The target is peptide deformylase from Gammaproteobacteria.

Target sequence: MLLNPHITTTSEEMVCGTEGCLSIPDYYADVERYSAITVSALDRESRSIQLEADGFLAIALQHEIDHLNGVLFIDHLSPLKRNIALRKAKRIKRAQYQDWVR

Starting minibinder: SELFELFLRLLGSIFRGTPMYELLVEYVFQYEEGRSREEIEEVLIKVGKKQGISEKETRRITKEFFSSMEQLMKFFQ

Modelled complex:
């Protein structure tokens, strides 16, 4: 569990990639993001931790931090809700799995 | 597992609504089944073709999925 996640360093290099919007199906746009970042946060014992990320993970973290002020999307996931949804998804054929995720 | 759910949620937040989302979903499914990197790549190439994604580009995307998964796994340890 991460508390108060924030970006402490960024690469000079940026990449341009296509990103979608969760609330608007079939809509996507090109977005520039840093190619690598360091995220600092606190663990559940208030100790400082750092996560270095590049590639798709770096892009995803920048997206979430830009939209979530101070809390990673991770902390909003109910383990029970997600486990139930994913168990159903695993039992569904590939095409039906797409329908579930929408 | 919590790792796979998180991976799909994080990368899903940027890929939902794009052709790459199908690759992401299939990647997580195949990885969770314990398939090798080569087996996963072969399956994703077929899925990518259906989405209009070239074999070369799908290989690059798959490499990025593995890299991101490995990075996230470090975080969980």
């Amino acid at each position: 569990m991460l508390l108060n996640p924030h970006i402490t360093t960024t690469s000079e290099e940026m990449v341009c990639g296509t990103e979608g919007c969760l609330s608007i199906p079939d809509y996507y746009a090109d977005v520039e993001r840093y190619s690598a970042i360091t995220v600092s946060a606190l663990d559940r014992e208030s100790r400082s931790i750092q996560l270095e990320a590049d590639g798709f993970l770096a892009i995803a973290l920048q997206h979430e931090i830009d939209h979530l002020n101070g809390v990673l999307f991770i902390d909003h996931l109910s383990p029970l809700k997600r486990n139930i949804a994913l168990r159903k998804a695993k039992r569904i054929k590939r095409a039906q799995y797409q329908d579930w995720v929408r | 597992s919590e790792l796979f759910e998180l991976f799909l949620r994080l990368l899903g937040s940027i890929f939902r609504g794009t052709p790459m989302y199908e690759l992401l979903v299939e990647y997580v499914f195949q990885y969770e089944e314990g398939r090798s990197r080569e087996e996963i790549e072969e399956v994703l190439i077929k899925v990518g073709k259906k989405q209009g994604i070239s074999e070369k580009e799908t290989r690059r995307i798959t490499k990025e999925f593995f890299s991101s998964m490995e990075q996230l796994m470090k975080f969980f340890q």

All structures and binding effects here are computed rather than measured, so they may be mistaken.

Trial 1 applies S13A/I14K/V43I to the starting binder, the first parent sequence. Binder I14, on helix 1, packs against target E19, I59, A60 and H63 and shares a backbone hydrogen bond with target G20. S13 grazes target G20, H63 and E64, while V43 on helix 3 has no steady contact. The variant is predicted to bind worse and is dropped. K14 keeps only the packing on target I59, and A13 just brushes H63. Binder P19 loses target Y28, although binder R9 gains a salt bridge to target E64. A long, charged lysine probably fits poorly where the two backbones meet, but the edits are not tested separately.

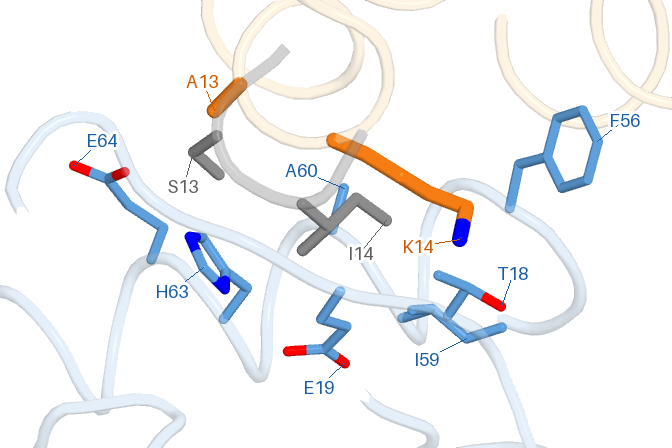
I14K and S13A near target T18, E19, F56, I59, A60, H63 and E64, with old side chains gray, new ones orange and target residues blue. These views use one predicted model apiece and draw its polar contacts as dashes; the description keeps to bonds found in a majority of the models.

Trial 2 is P19A/Y21F/S68L. On helix 2, P19 rests on target Y28 and Y21 has no regular partner. S68 on helix 4 packs against target L57 and hydrogen bonds to its backbone. Computed binding goes down sharply, so the parent sequence stays. No reliable bound arrangement emerges, leaving no new contacts to inspect. Leucine lacks serine's hydroxyl and needs more room, which could disrupt the fit at target L57, though losing the proline may also matter.

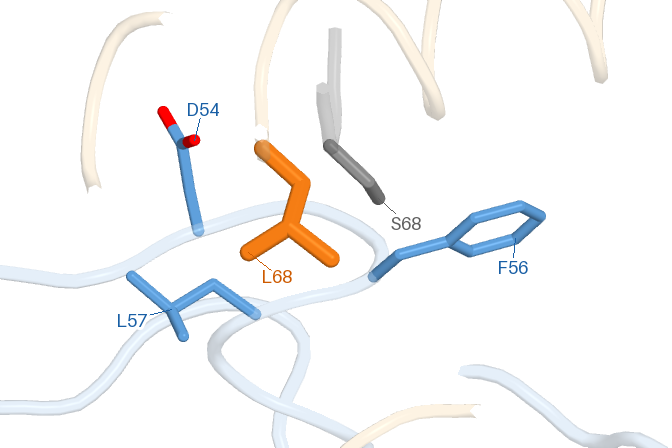
S68L beside target D54, F56 and L57.

Trial 3 makes one edit, Q30E, at a helix 2 position with no lasting target contact. Predicted binding is about the same, and the edit is not kept. E30 finds no partner either, which probably explains why the added charge is tolerated. The salt bridge from binder R9 to target E64 appears again without evident benefit.

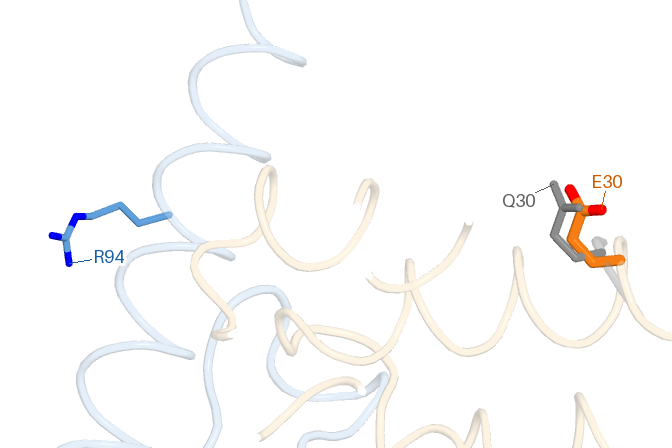
Q30E with target R94.

In trial 4, L8F replaces a helix 1 leucine that does not steadily touch the target. Computed binding hardly moves, and L8 stays. The larger ring makes no stable contact of its own. Elsewhere, binder L72 gains packing on target L57 and binder R9 pairs with target E64, but these additions seem to count for little.

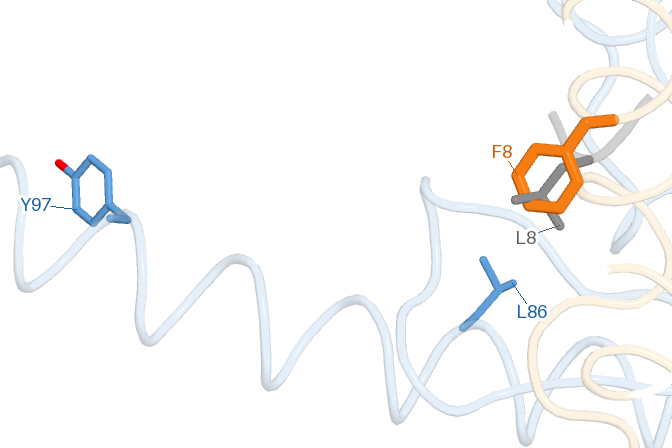
L8F with target L86 and Y97.

Trial 5 combines L6H/E32F/E64R. Binder E64 on helix 4 lies against target F56 and hydrogen bonds to its backbone, while L6 and E32 have no steady contacts. This variant is predicted to bind far worse and is discarded. It cannot be placed on the target with confidence. A glutamate side chain can accept a hydrogen bond from a backbone NH and arginine's cannot, so E64R is a plausible cause, though the other edits could disturb the binder's fold.

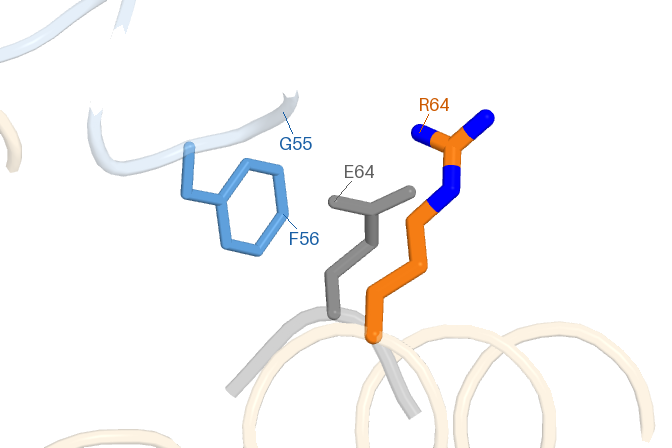
E64R near target G55 and F56, with the variant laid onto the earlier design's pose.

Trial 6 is Q71F alone. This helix 4 glutamine hydrogen bonds to both the backbone and the side chain of target D54 and packs against target L57. Computed binding goes down, so Q71 is retained. The variant's position on the target is uncertain, but here the loss belongs to a single edit. Phenylalanine cannot make those hydrogen bonds, and its extra nonpolar surface apparently does not compensate.

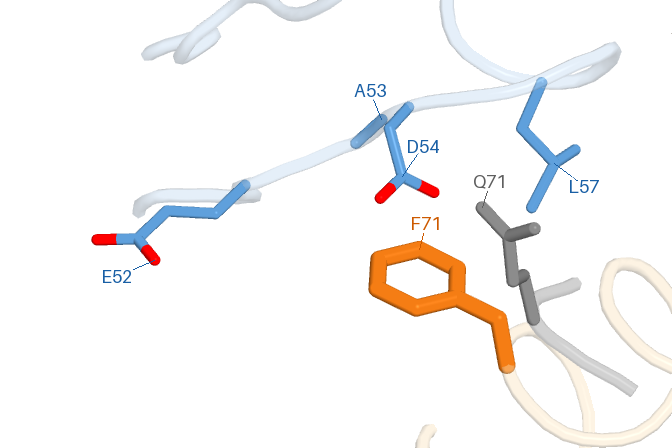
Q71F beside target E52, A53, D54 and L57.

Trial 7, I14A, revisits the isoleucine that sits among target E19, I59, A60 and H63 and bonds to the G20 backbone. The variant is predicted to bind better and becomes the parent sequence. A14 keeps the G20 bond and the H63 packing. Binder R16 gains a backbone-to-backbone hydrogen bond with target C21, and binder L11 shifts from target F56 to L57 and A60. A small side chain probably lets the end of helix 1 and the following loop settle closer to the target's backbone. That would also fit the result with lysine.

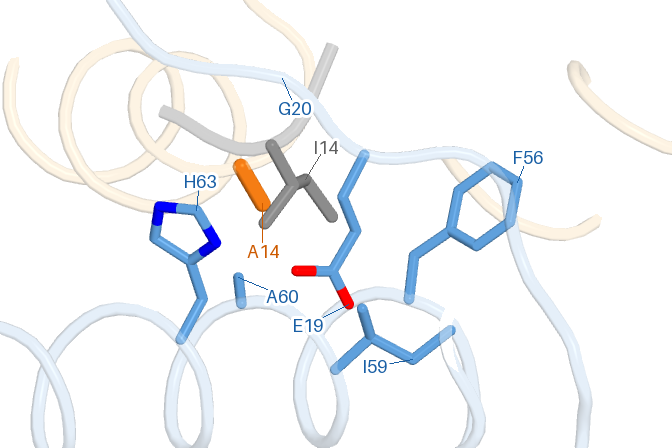
I14A among target E19, G20, F56, I59, A60 and H63.

Trial 8 introduces E2Y/M20I/K49R. Only M20, on helix 2, has a steady contact beforehand, lying against target F56. Computed binding goes up, and all three edits are carried forward. I20 only grazes target T18, and neither Y2 nor R49 has a consistent partner. Binder L11 regains target F56, while binder L10 loses target L61. These contacts do not clearly explain the gain, and no single edit can take the credit.

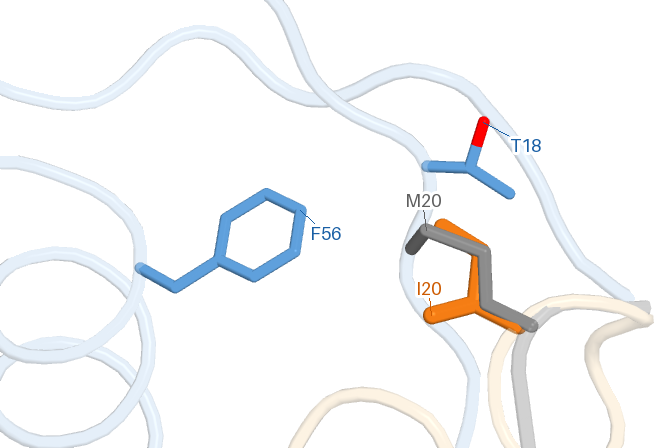
M20I near target T18 and F56.

Trial 9 tests F76M near the end of helix 4, where the phenylalanine has no steady contact in this parent sequence. Predicted binding is essentially unchanged, so F76 stays. Methionine does not engage the target either, and exchanging these two hydrophobic residues seems to matter little here.

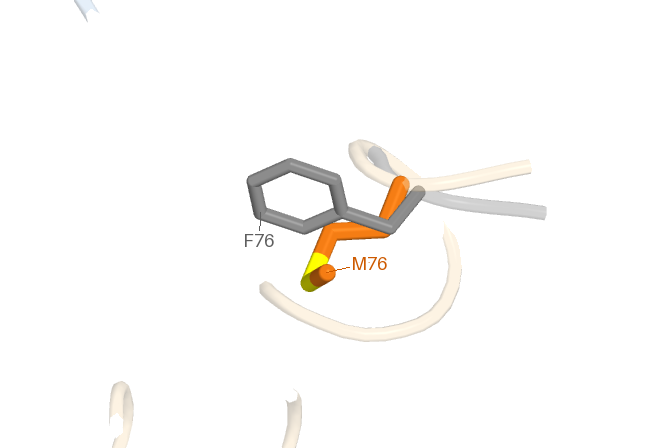
F76M, with no target residue close enough to draw.

Trial 10 is S13N/F15W/R16F. Binder S13 hydrogen bonds to target E64 and, through its backbone, to target H63. F15 rests on target F56, and R16 in the loop packs against target L22 while making the backbone bond to C21. The variant is predicted to bind worse and is set aside. N13 keeps serine's bonds, and W15 holds target F56 while adding I59 and a hydrogen bond to the target T18 backbone. F16 packs against target C21 and L22 but loses the backbone bond. Binder L10 gains target A60, L61 and E64, whereas binder L11 loses F56 and L57. The bulky rings may shift helix 1, trading useful contacts for less useful ones.

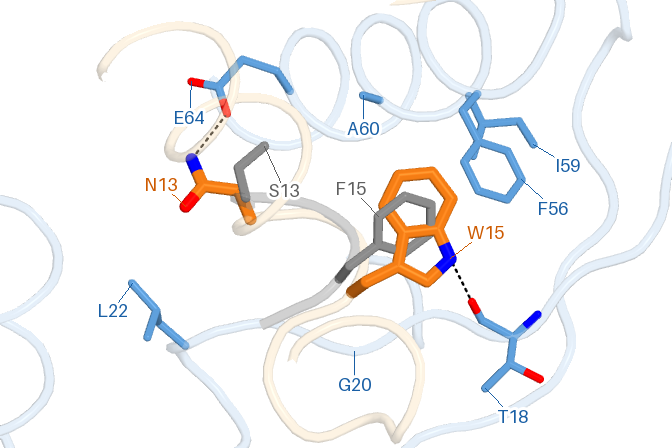
S13N and F15W with target T18, G20, L22, F56, I59, A60 and E64.

Trial 11 makes Y21F/E32A/F75A. F75 on helix 4 touches target L51, while the two helix 2 residues have no stable contacts. Computed binding goes up, making this the parent sequence. A75 still reaches target L51, and F21 and A32 remain without partners. Binder L6 now packs against target L2, and binder L10 against target L61 and E64, although Q71 loses its packing on target L57. Removing the ring at 75 may let helices 1 and 4 seat differently, but the helix 2 edits could also contribute through the fold.

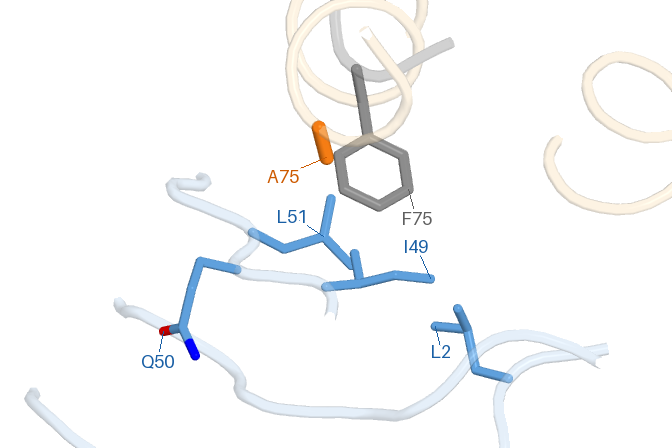
F75A near target L2, I49, Q50 and L51.

Trial 12 changes helix 4 with F65W/L72M/F76M. F65 lies on target F56, L72 brushes target L51 and L57, and F76 by now packs against target L2 and I49. The combination is predicted to bind worse and is not kept. W65 still meets target F56, M72 packs against L57, and M76 holds only I49. Binder F15 gains target I59, but target F56 loses both its packing with binder L11 and its backbone bond to binder E64. Tryptophan may crowd the residues around F56. F76M was neutral earlier, but its surroundings have changed, so it cannot be ruled out.

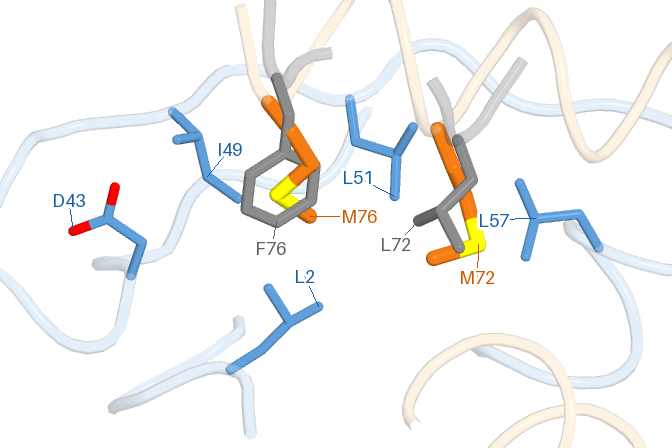
F76M and L72M with target L2, D43, I49, L51 and L57.

In trial 13, T58S removes a methyl group from a helix 4 residue with no regular target contact. Computed binding stays level, and the parent sequence is unchanged. Serine also sits clear of the target, which is the likely reason.

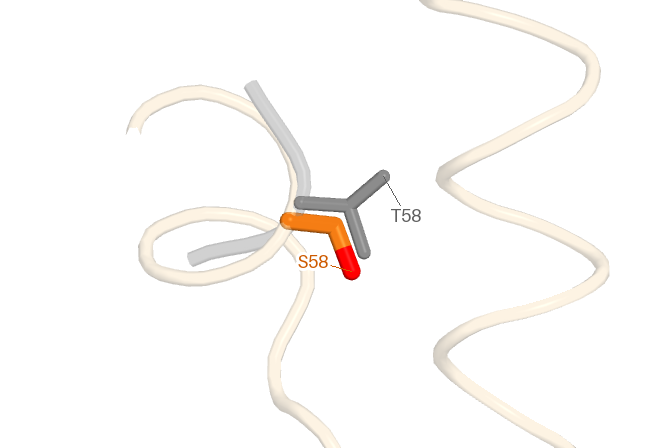
T58S, with no target residue within drawing distance.

Trial 14 is L6F/F15N/R16K. Binder L6 touches target L2, F15 touches target F56, and R16 has its packing on target L22 and its backbone bond to C21. Computed binding goes down, and the edits are dropped. F6 reaches target M1 and L2, but N15 merely grazes target T18, and K16 keeps L22 without the C21 bond. Binder L11 loses target F56, A14 loses target A60, and binder T18 loses target T18. New packing of binder L10 on target A60 and Q71 on target L57 apparently does not make up for this. A small polar asparagine probably leaves F56 poorly covered, and the lost loop bond may add to the cost.

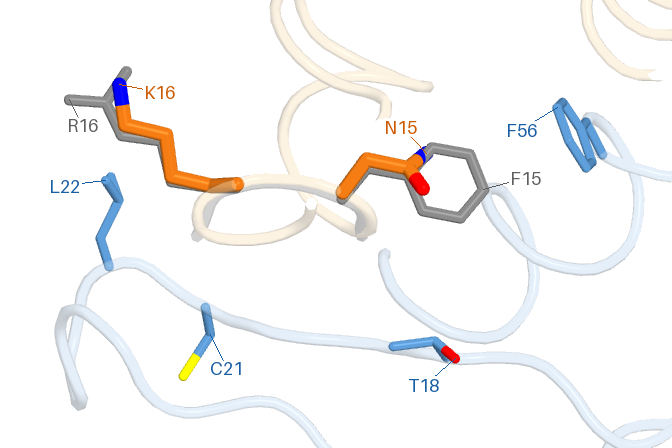
R16K and F15N near target T18, C21, L22 and F56.

Trial 15 brings L10V/T18I/F76Y. Binder L10 packs against target L61 and E64, binder T18 in the loop against target T18, E19 and Y28, and F76 against target L2 and I49. The variant is predicted to bind worse, so the parent sequence stands. V10 contacts target A60 and L61, and I18 loses target E19. Y76 keeps its packing and adds a hydrogen bond to the target M1 backbone, while Q71 regains target L57. However, binder L11 loses target F56, R16 loses its bond to target C21, and P19 leaves target Y28. The larger isoleucine may displace the loop, though that edit is not isolated.

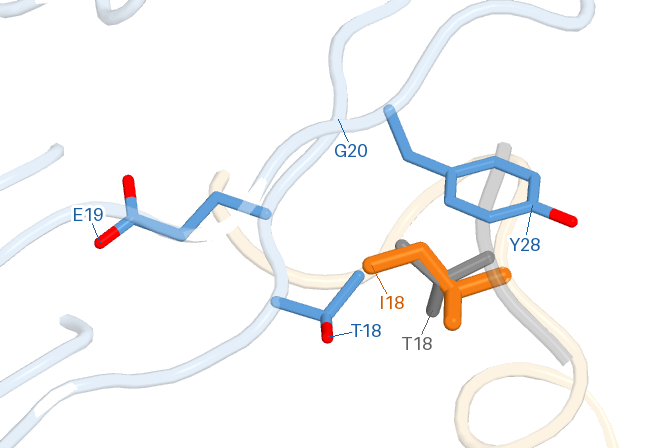
Binder T18I beside target T18, E19, G20 and Y28.

Trial 16 tests E41T on helix 3, where the glutamate has no steady target partner. Predicted binding is much the same, and E41 stays. Threonine makes no lasting contact either, suggesting that this charge matters little to the interface.

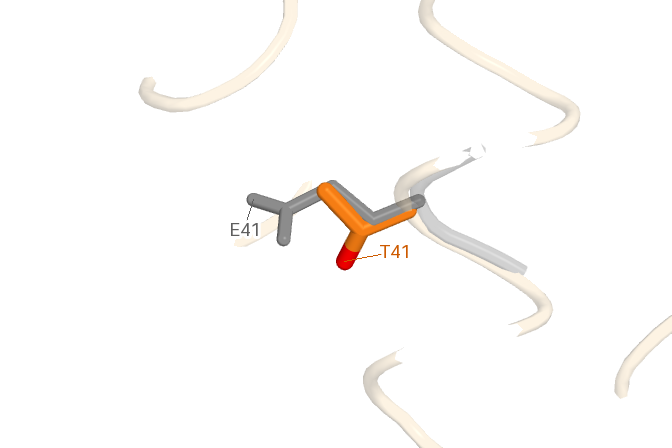
E41T, with no target residue near enough to show.

The best design overall comes from trial 11. It carries E2Y/I14A/M20I/Y21F/E32A/K49R/F75A and is predicted to bind far better than the start, with a confidently modelled interface.

Final sequence: SYLFELFLRLLGSAFRGTPIFELLVEYVFQYAEGRSREEIEEVLIKVGRKQGISEKETRRITKEFFSSMEQLMKAFQ

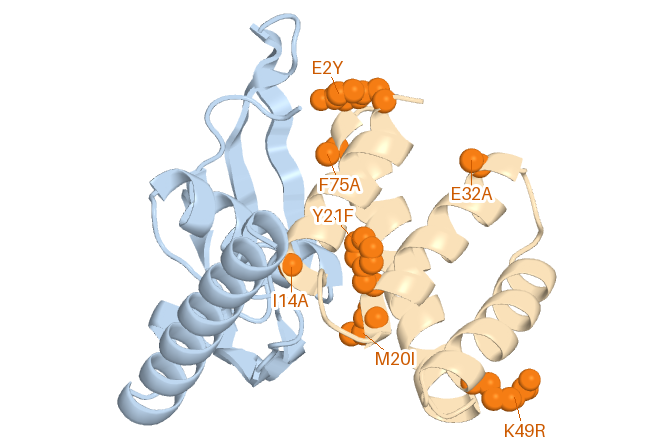
The whole final complex, with the target pale blue, the binder pale orange and side chains that differ from the start as orange spheres.

The predictions favor a binder that surrounds target F56 with nonpolar side chains, supplied in the final model by L11, F15, I20, I61 and F65. Phenylalanine appears to suit positions 15 and 65, since variants with tryptophan at either, or asparagine at 15, fare worse, though always alongside other edits. Helix 4 also needs hydrogen-bonding groups: binder E64, S68 and Q71 bond to the backbone of target F56, L57 and D54, respectively. Every variant replacing one of them loses computed binding, with the clearest evidence at Q71.

Small residues are favored at binder position 14 and, less certainly, at 75. Alanine at 14 goes with backbone bonds from binder A14 and R16 to target G20 and C21, while binder T18 and P19 cover target Y28. Further hydrophobic packing comes from binder L10 on target L61, and from Y2, L6 and F76 around target M1, L2 and I49. The predictions argue against a long, charged residue at 14, and against adding bulk or new contacts at the expense of the backbone hydrogen bonds or the packing around target F56.